# Designing a minibinder for a DUF1795 protein

The target is a DUF1795 domain-containing protein from Enterobacterales.

Target sequence: MKTVPFALSEGVLNLPAAVQDHSINVLKFADATLVITRAWDIPAGDEEKYLSQQLGKIKRNMKKVVLGEVADSDIAGIPAREVALRFENQHLMVYEKLAVARVDDHLLAFTLSRMQPFDADADAFWTAIKAGLQPGG

Starting binder: MKKKIFKVNGIIVDIYIEDDEIIFEAEKDGKKYELILRKKNKNSYYLARGVDDEDIEIIFKRLIPFLEQ

Computed backbone of the complex, before any changes:
């Protein structure tokens, strides 16, 4: 018999089997929203394929999509691939930063969205979010 | 209770905003989809029910920033 600890904000849940955490977190700030997502069963080396597929789904479903250049970045020192993008909904522009990193055996994605272009303060806020992960909890 | 309606890529999305949860609903090709975010605390939510259509999922997630509007 083996138990697998699973950390919650309320505590630790000891489970009788290994799990994949498919949770999504939505964190609301005064003028921005951070969405955290997880992707499982993505083979090592397919990180850019995963990101390209996500961008493709955005491009085919949203209006007036503009994708920036995918660049190297990090989430708290963990290598990440990052892209800036924007799209339109109901005549309003949404500006986003999306970063994807492999943490253990899954991909972790941060998406920060706001209704204004990223200025210096917003870029600093995004950098602070990425720097704030403490792996292993 | 608030209700918001969006139309994205020809899909009508109804969003019901309750005290403890936000419910996204859409219909595509005669099939109904529902995504539920539940409140964890004042400014955060977690996914309580996801969707299994990748296009509907992207549409719902990209509408999250508009819930404050």
């Amino acid at each position: 018999m083996k138990t697998v600890p699973f950390a919650l904000s309320e505590g630790v849940l000891n489970l009788p089997a290994a799990v994949q955490d498919h949770s999504i977190n939505v964190l609301k700030f005064a003028d921005a929203t951070l969405v955290i997502t997880r992707a499982w069963d993505i083979p090592a080396g397919d990180e850019e394929k995963y990101l390209s597929q996500q961008l493709g789904k955005i491009k085919r479903n949203m209006k007036k999509v503009v994708l920036g250049e995918v660049a190297d970045s990090d989430i708290a020192g963990i290598p990440a691939r990052e892209v800036a993008l924007r799209f339109e909904n109901q005549h309003l522009m949404v500006y986003e930063k999306l970063a994807v990193a492999r943490v253990d055996d899954h991909l972790l994605a941060f998406t920060l969205s706001r209704m204004q272009p990223f200025d210096a303060d917003a870029d600093a806020f995004w950098t602070a979010i990425k720097a704030g992960l403490q792996p292993g909890g | 209770m608030k209700k918001k309606i969006f139309k994205v890529n020809g899909i009508i999305v109804d969003i019901y905003i309750e005290d403890d949860e936000i419910i996204f609903e859409a219909e595509k090709d005669g099939k109904k989809y529902e995504l539920i975010l539940r409140k964890k605390n004042k400014n955060s939510y977690y996914l309580a029910r996801g969707v299994d259509d990748e296009d509907i999922e992207i549409i719902f997630k990209r509408l999250i920033p508009f819930l404050e509007q």

Every structure and binding verdict here comes from computational prediction, with nothing measured.

## Step 1: What does N43Y/I64S do?

The starting binder is the first reference, the design each step is built on and compared with. Its Asn43 pairs backbones with target Lys28, and its Ile64 rests against target Val26 and Val35.

Prediction: The variant ranks lower, with no reliable bound arrangement. Serine may forfeit hydrophobic packing, though either substitution could be responsible.

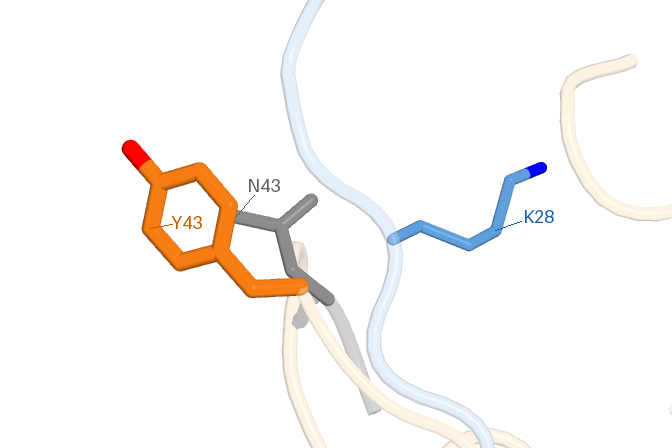
N43Y beside target Lys28, with the old side chain gray, the new one orange and target residues blue. Only one of the repeated predictions is pictured each time, with dashes for its possible hydrogen bonds; the text follows the consensus of the predictions, so the two can differ.

## Step 2: How does V8I/Y45F fare?

Binder Val8 touches target Met62. Binder Tyr45 pairs backbones with target Val26 and contacts target Lys28.

Prediction: Modelled affinity is about unchanged, and the reference stays. Binder Ile8 still touches target Met62, while binder Phe45 leans on target Val26 and bonds to target Ile24's backbone. The tyrosine hydroxyl seems dispensable.

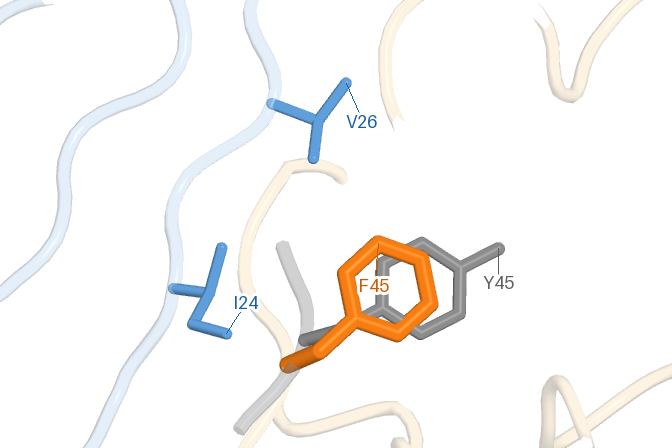
Y45F near target Ile24 and Val26, with the old binder overlaid on the new pose.

## Step 3: What follows from E54K/L63F?

Binder Glu54 forms a salt bridge with target Lys57, and binder Leu63 grazes target Asn89.

Prediction: This pair scores below the reference and cannot be placed confidently. Repulsion between the lysines is plausible, as is crowding by phenylalanine.

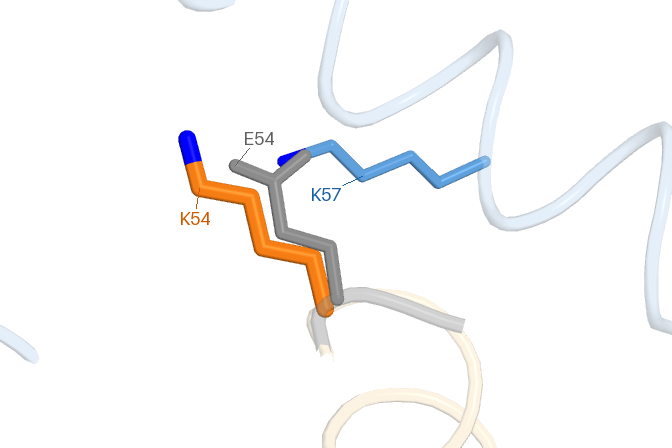
E54K near target Lys57, overlaid on the reference pose.

## Step 4: Where does N9Y/L47V rank?

Binder Asn9 hydrogen-bonds to target Asn61. Binder Leu47 meets target Ile24 through backbone pairing and packing.

Prediction: It ranks lower, and its placement is uncertain. Tyrosine may suit the polar loop contact poorly, or valine may offer too little packing.

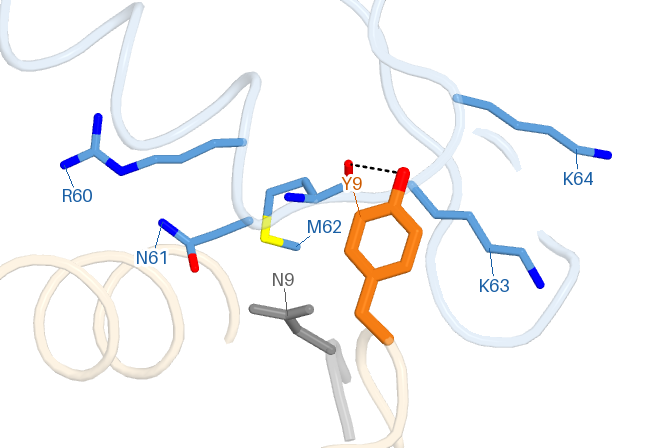
N9Y near target Arg60, Asn61 and Met62.

## Step 5: What about N9R/E68A?

Binder Asn9, the partner of target Asn61, changes alongside binder Glu68, which salt-bridges to target Lys28.

Prediction: The model finds binding less likely and offers no dependable pose. Both substitutions add net positive charge near basic target residues, which may be unfavorable.

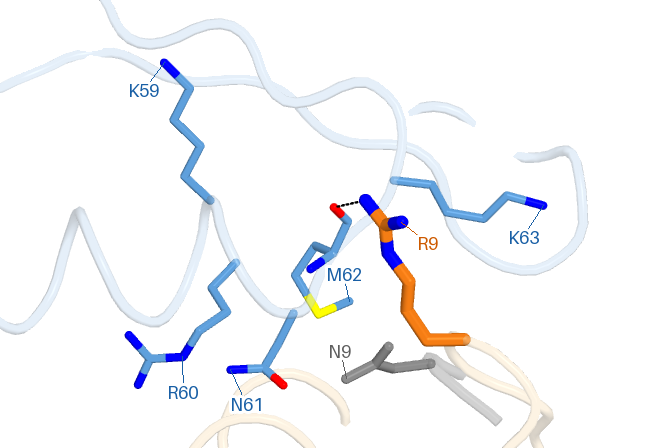
N9R near target Arg60, Asn61 and Lys63.

## Step 6: How does D55E/E68D compare?

Binder Asp55 salt-bridges to target Arg60 and hydrogen-bonds to target Asn61. Binder Glu68 pairs with target Lys28.

Prediction: It scores about level, so neither substitution is kept. Both salt bridges and the hydrogen bond survive, suggesting that either acid can reach these partners.

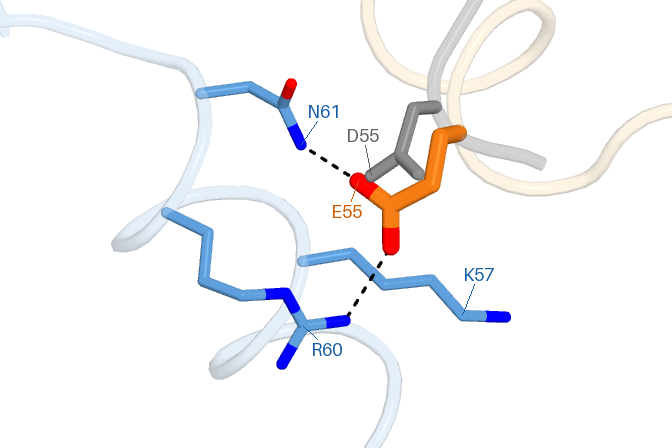
D55E beside target Lys57, Arg60 and Asn61.

## Step 7: What does I5V/Y45E/L63A/E68R do?

Binder Ile5 makes a backbone hydrogen bond with target Gln90, and binder Leu63 brushes target Asn89. Binder Tyr45 covers target Val26 and Lys28, the latter also paired with binder Glu68.

Prediction: Computed affinity decreases, and no trustworthy pose emerges. Losing the aromatic ring is one possible cause, but the four substitutions cannot be separated.

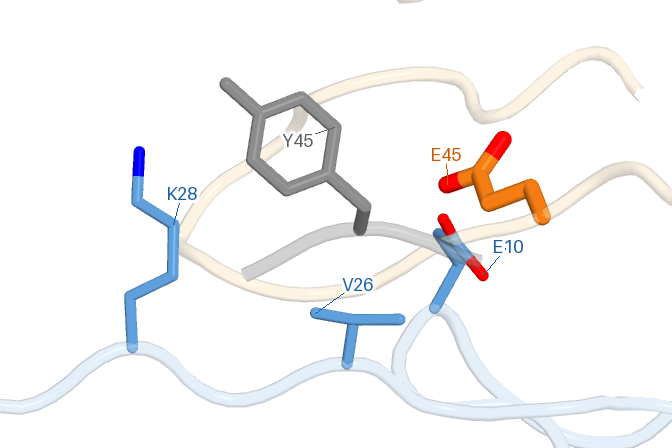
Y45E near target Glu10, Val26 and Lys28, overlaid on the reference pose.

## Step 8: What follows from F66L/E68D?

Late in the binder's helix, Phe66 sits against target Asn89, Leu92, Val94 and Met115. Binder Glu68 bridges to target Lys28.

Prediction: The modelled interaction gets stronger, making this the reference. Binder Leu66 and Asp68 keep those partners. Elsewhere, binder Lys7 gains a backbone hydrogen bond with target Asn89, binder Lys40 bridges to target Glu10, and binder Pro65 reaches target Val94. Since E68D was part of a neutral pair earlier, a better fit for the smaller leucine is plausible, though unproven.

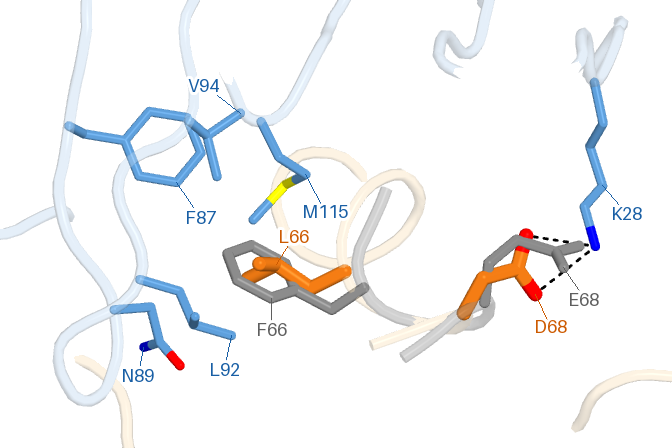
F66L/E68D with target Lys28, Asn89, Leu92, Val94 and Met115.

## Step 9: How does I58E/L66T fare?

Binder Ile58 lies against target Lys57 and Ile58, while binder Leu66 occupies the patch around target Val94.

Prediction: The ranking hardly moves, and the reference stands. Binder Glu58 keeps both neighbors, but binder Thr66 loses target Val94. New hydrogen bonds elsewhere, including binder Asn9 to target Arg60's backbone, may compensate.

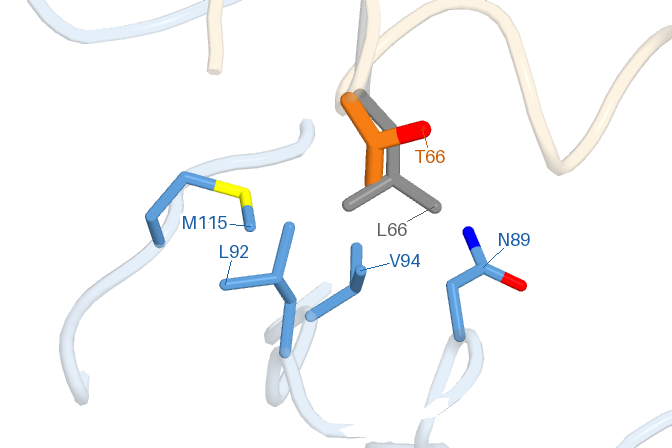
L66T among target Asn89, Leu92, Val94 and Met115.

## Step 10: Where does I5E/P65K rank?

Binder Ile5 now only skims target Gln90. Binder Pro65 nestles against target Val94 and Ser113.

Prediction: It ranks far lower, without a credible pose. A long, charged lysine probably fits poorly where compact proline meets the target's sheet, although I5E may contribute.

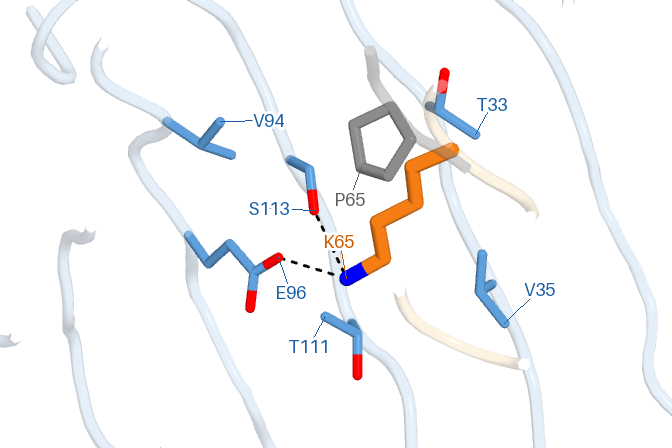
P65K near target Val94, Glu96 and Ser113.

## Step 11: What about R62S/D68K?

Binder Arg62 contacts target Ile58, Met62 and Phe87 and salt-bridges to target Glu96. Binder Asp68 pairs with target Lys28.

Prediction: Expected affinity holds roughly steady, and the reference remains. Both salt bridges vanish, but binder Ser62 hydrogen-bonds to target Asn89 and binder Ile64 gains a backbone hydrogen bond with target Lys28, perhaps offsetting the losses.

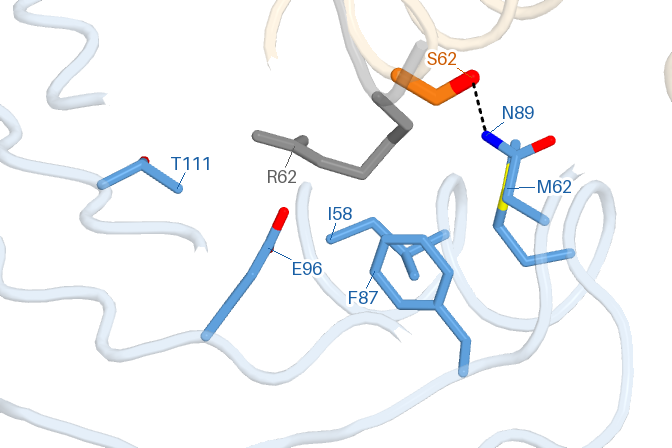
R62S near target Met62, Phe87, Asn89 and Glu96.

## Step 12: How does N9Q/I58V/I64L/L66F compare?

Binder Asn9 and Ile58 face the target helix carrying Lys57 and Asn61. Binder Ile64 touches target Val26 and Val35, and binder Leu66 covers the patch around target Leu92.

Prediction: It scores below the reference. Binder Gln9 shifts its hydrogen bond to target Met62's backbone, and binder Val58 keeps its neighbors. Binder Leu64 loses target Val26, while binder Phe66 loses target Asn89 and Leu92, so poorer packing may be responsible.

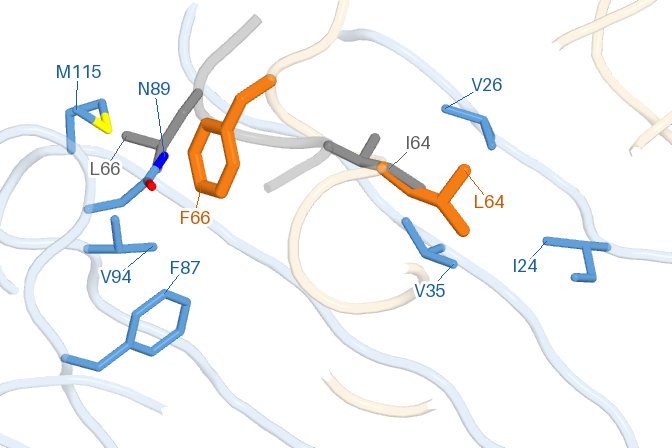
L66F/I64L with target Val26, Val35, Val94 and Met115.

## Step 13: What does I58K/L66V do?

Binder Ile58 adjoins target Lys57 and Ile58, and binder Leu66 meets target Asn89, Leu92, Val94 and Met115.

Prediction: Modelled affinity decreases sharply, leaving the pose unresolved. The similar I58E/L66T was tolerated, which hints at repulsion from target Lys57 without clearing the valine.

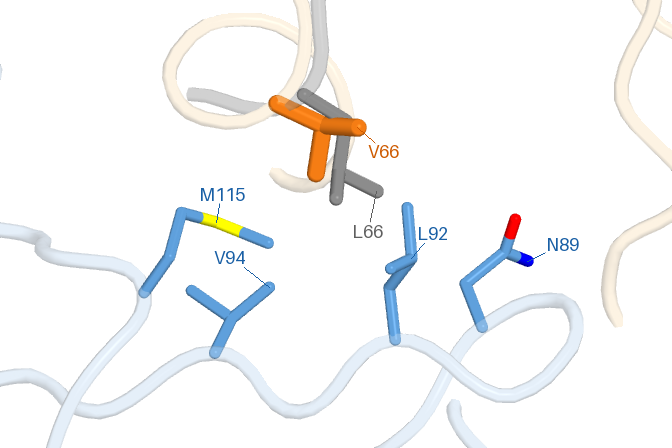
L66V near target Leu92, Val94 and Met115, overlaid on the reference pose.

## Step 14: What follows from V8H/R62F?

Binder Val8 and Arg62 both touch target Met62, and the arginine also bridges to target Glu96.

Prediction: By the model, binding is much less likely, and no convincing complex forms. Serine was tolerated at binder position 62, so awkwardly fitting rings seem a likelier cause than the lost charge alone.

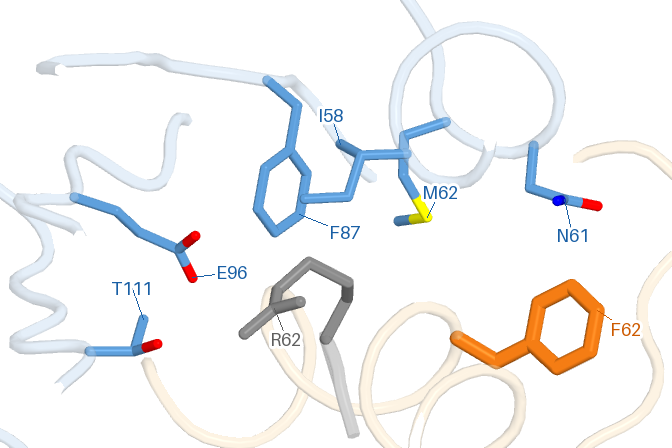
R62F near target Met62, Phe87 and Glu96, overlaid on the reference pose.

## Step 15: How does I58L/K61L fare?

On the binder's helix, Ile58 contacts target Lys57 and Ile58, while binder Lys61 lies against target Ile24.

Prediction: Computed affinity increases greatly, and this becomes the reference. Binder Leu58 keeps the same partners, binder Leu61 only grazes target Ile24 and Val35, and binder Phe6 and Asn9 add contacts with target Gln90 and Arg60, respectively. These changes hardly explain so large a gain, though removing a charge beside hydrophobic residues may help.

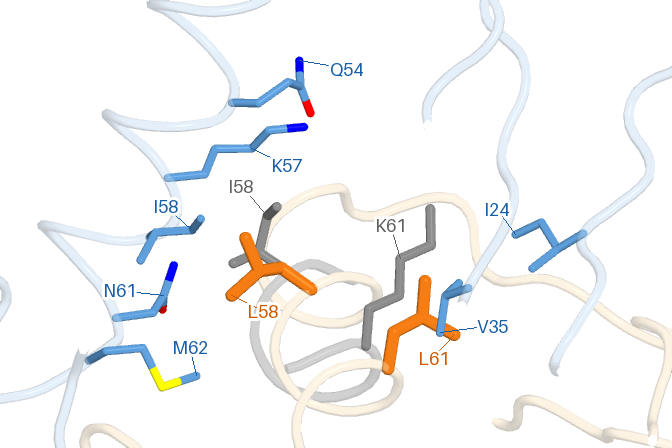
I58L/K61L with target Ile24, Val35, Lys57 and Ile58.

## Step 16: Where does L37M/S44D rank?

Binder Leu37 rests on target Val26, and binder Ser44 lightly contacts target Val26 and Leu27.

Prediction: It ranks lower. Both positions keep their contacts, although binder Phe6 loses target Gln90. Placing aspartate near nonpolar side chains may carry a cost.

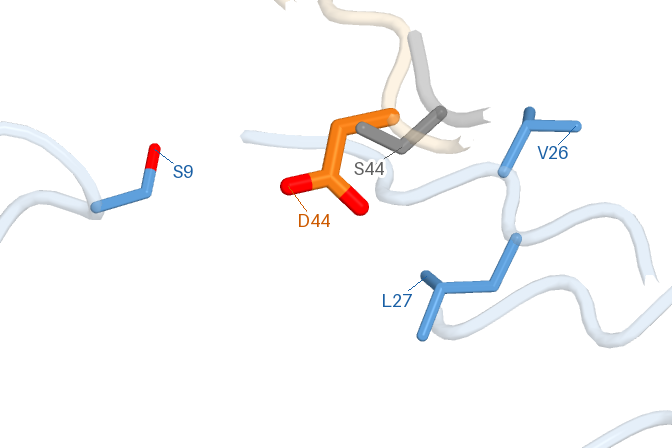
S44D near target Ser9, Val26 and Leu27.

## Step 17: What about E25K/K42E/S44V/Y46K?

Binder Glu25 and Lys42 have no consistent target partners. Binder Ser44 skims target Val26 and Leu27, and binder Tyr46 brushes target Ile24 and Asn25.

Prediction: The variant scores above the reference and replaces it. Binder Lys46 hydrogen-bonds to target Ser9, and binder Leu61 settles against target Val35, while the other new residues make little or no contact. These additions may help, but no single substitution can take the credit.

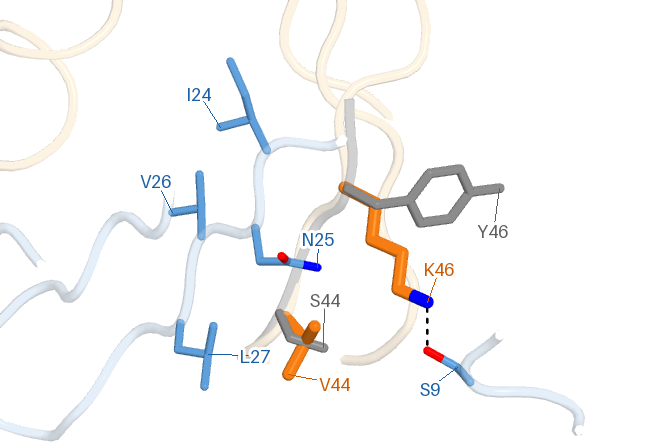
Y46K/S44V near target Ser9, Ile24 and Val26.

## Step 18: How does I59N/P65I compare?

Binder Ile59 touches target Asn61 and Met62, and binder Pro65 meets target Val94 and Ser113.

Prediction: The modelled interaction gets much weaker. Binder Asn59 hydrogen-bonds to target Asn61, and binder Ile65 additionally reaches target Ala32, Arg114 and Met115. However, binder positions 8 and 59 both lose target Met62, suggesting that the added contacts cannot replace this hydrophobic packing.

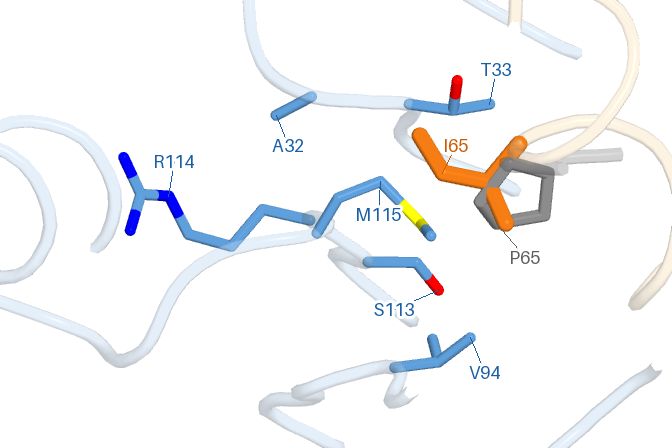
P65I among target Ala32, Val94, Ser113 and Met115.

## What does this target want from a binder?

The best design comes from step 17 and ranks far higher than the start. It carries F66L/E68D, I58L/K61L and E25K/K42E/S44V/Y46K.

Final binder: MKKKIFKVNGIIVDIYIEDDEIIFKAEKDGKKYELILRKKNENVYKLARGVDDEDIELIFLRLIPLLDQ

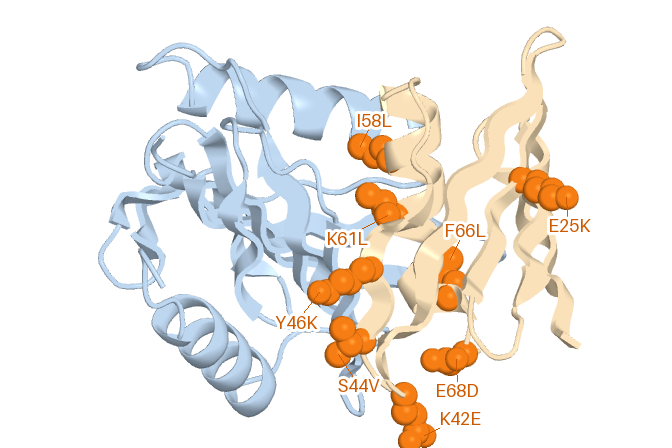
The final complex, with the target pale blue, the binder pale orange and side chains changed from the start as orange spheres.

The predictions favor backbone pairing of binder positions 43, 45 and 47 with target Lys28, Val26 and Ile24, with an aromatic residue at 45. On the binder's helix, they favor leucines at 58, 61 and 66, isoleucines at 59 and 64, and compact Pro65, covering target Ile24, Val26, Val35, Ile58, Met62 and Val94.

Around this core, the preferred binder has Asn9 facing target Asn61, acids at 54 and 55 facing target Lys57 and Arg60, and lysines at 40 and 46 facing target Glu10 and Ser9. The salt bridges of binder Arg62 and Asp68 appear replaceable.

Because substitutions came in groups, the warnings are tentative. In the binder, the predictions disfavor lysine at 54 or 58, larger residues at 9 or 65, acids at 44 or 45, polar residues at 59 or 64, and rings at 8 and 62 together.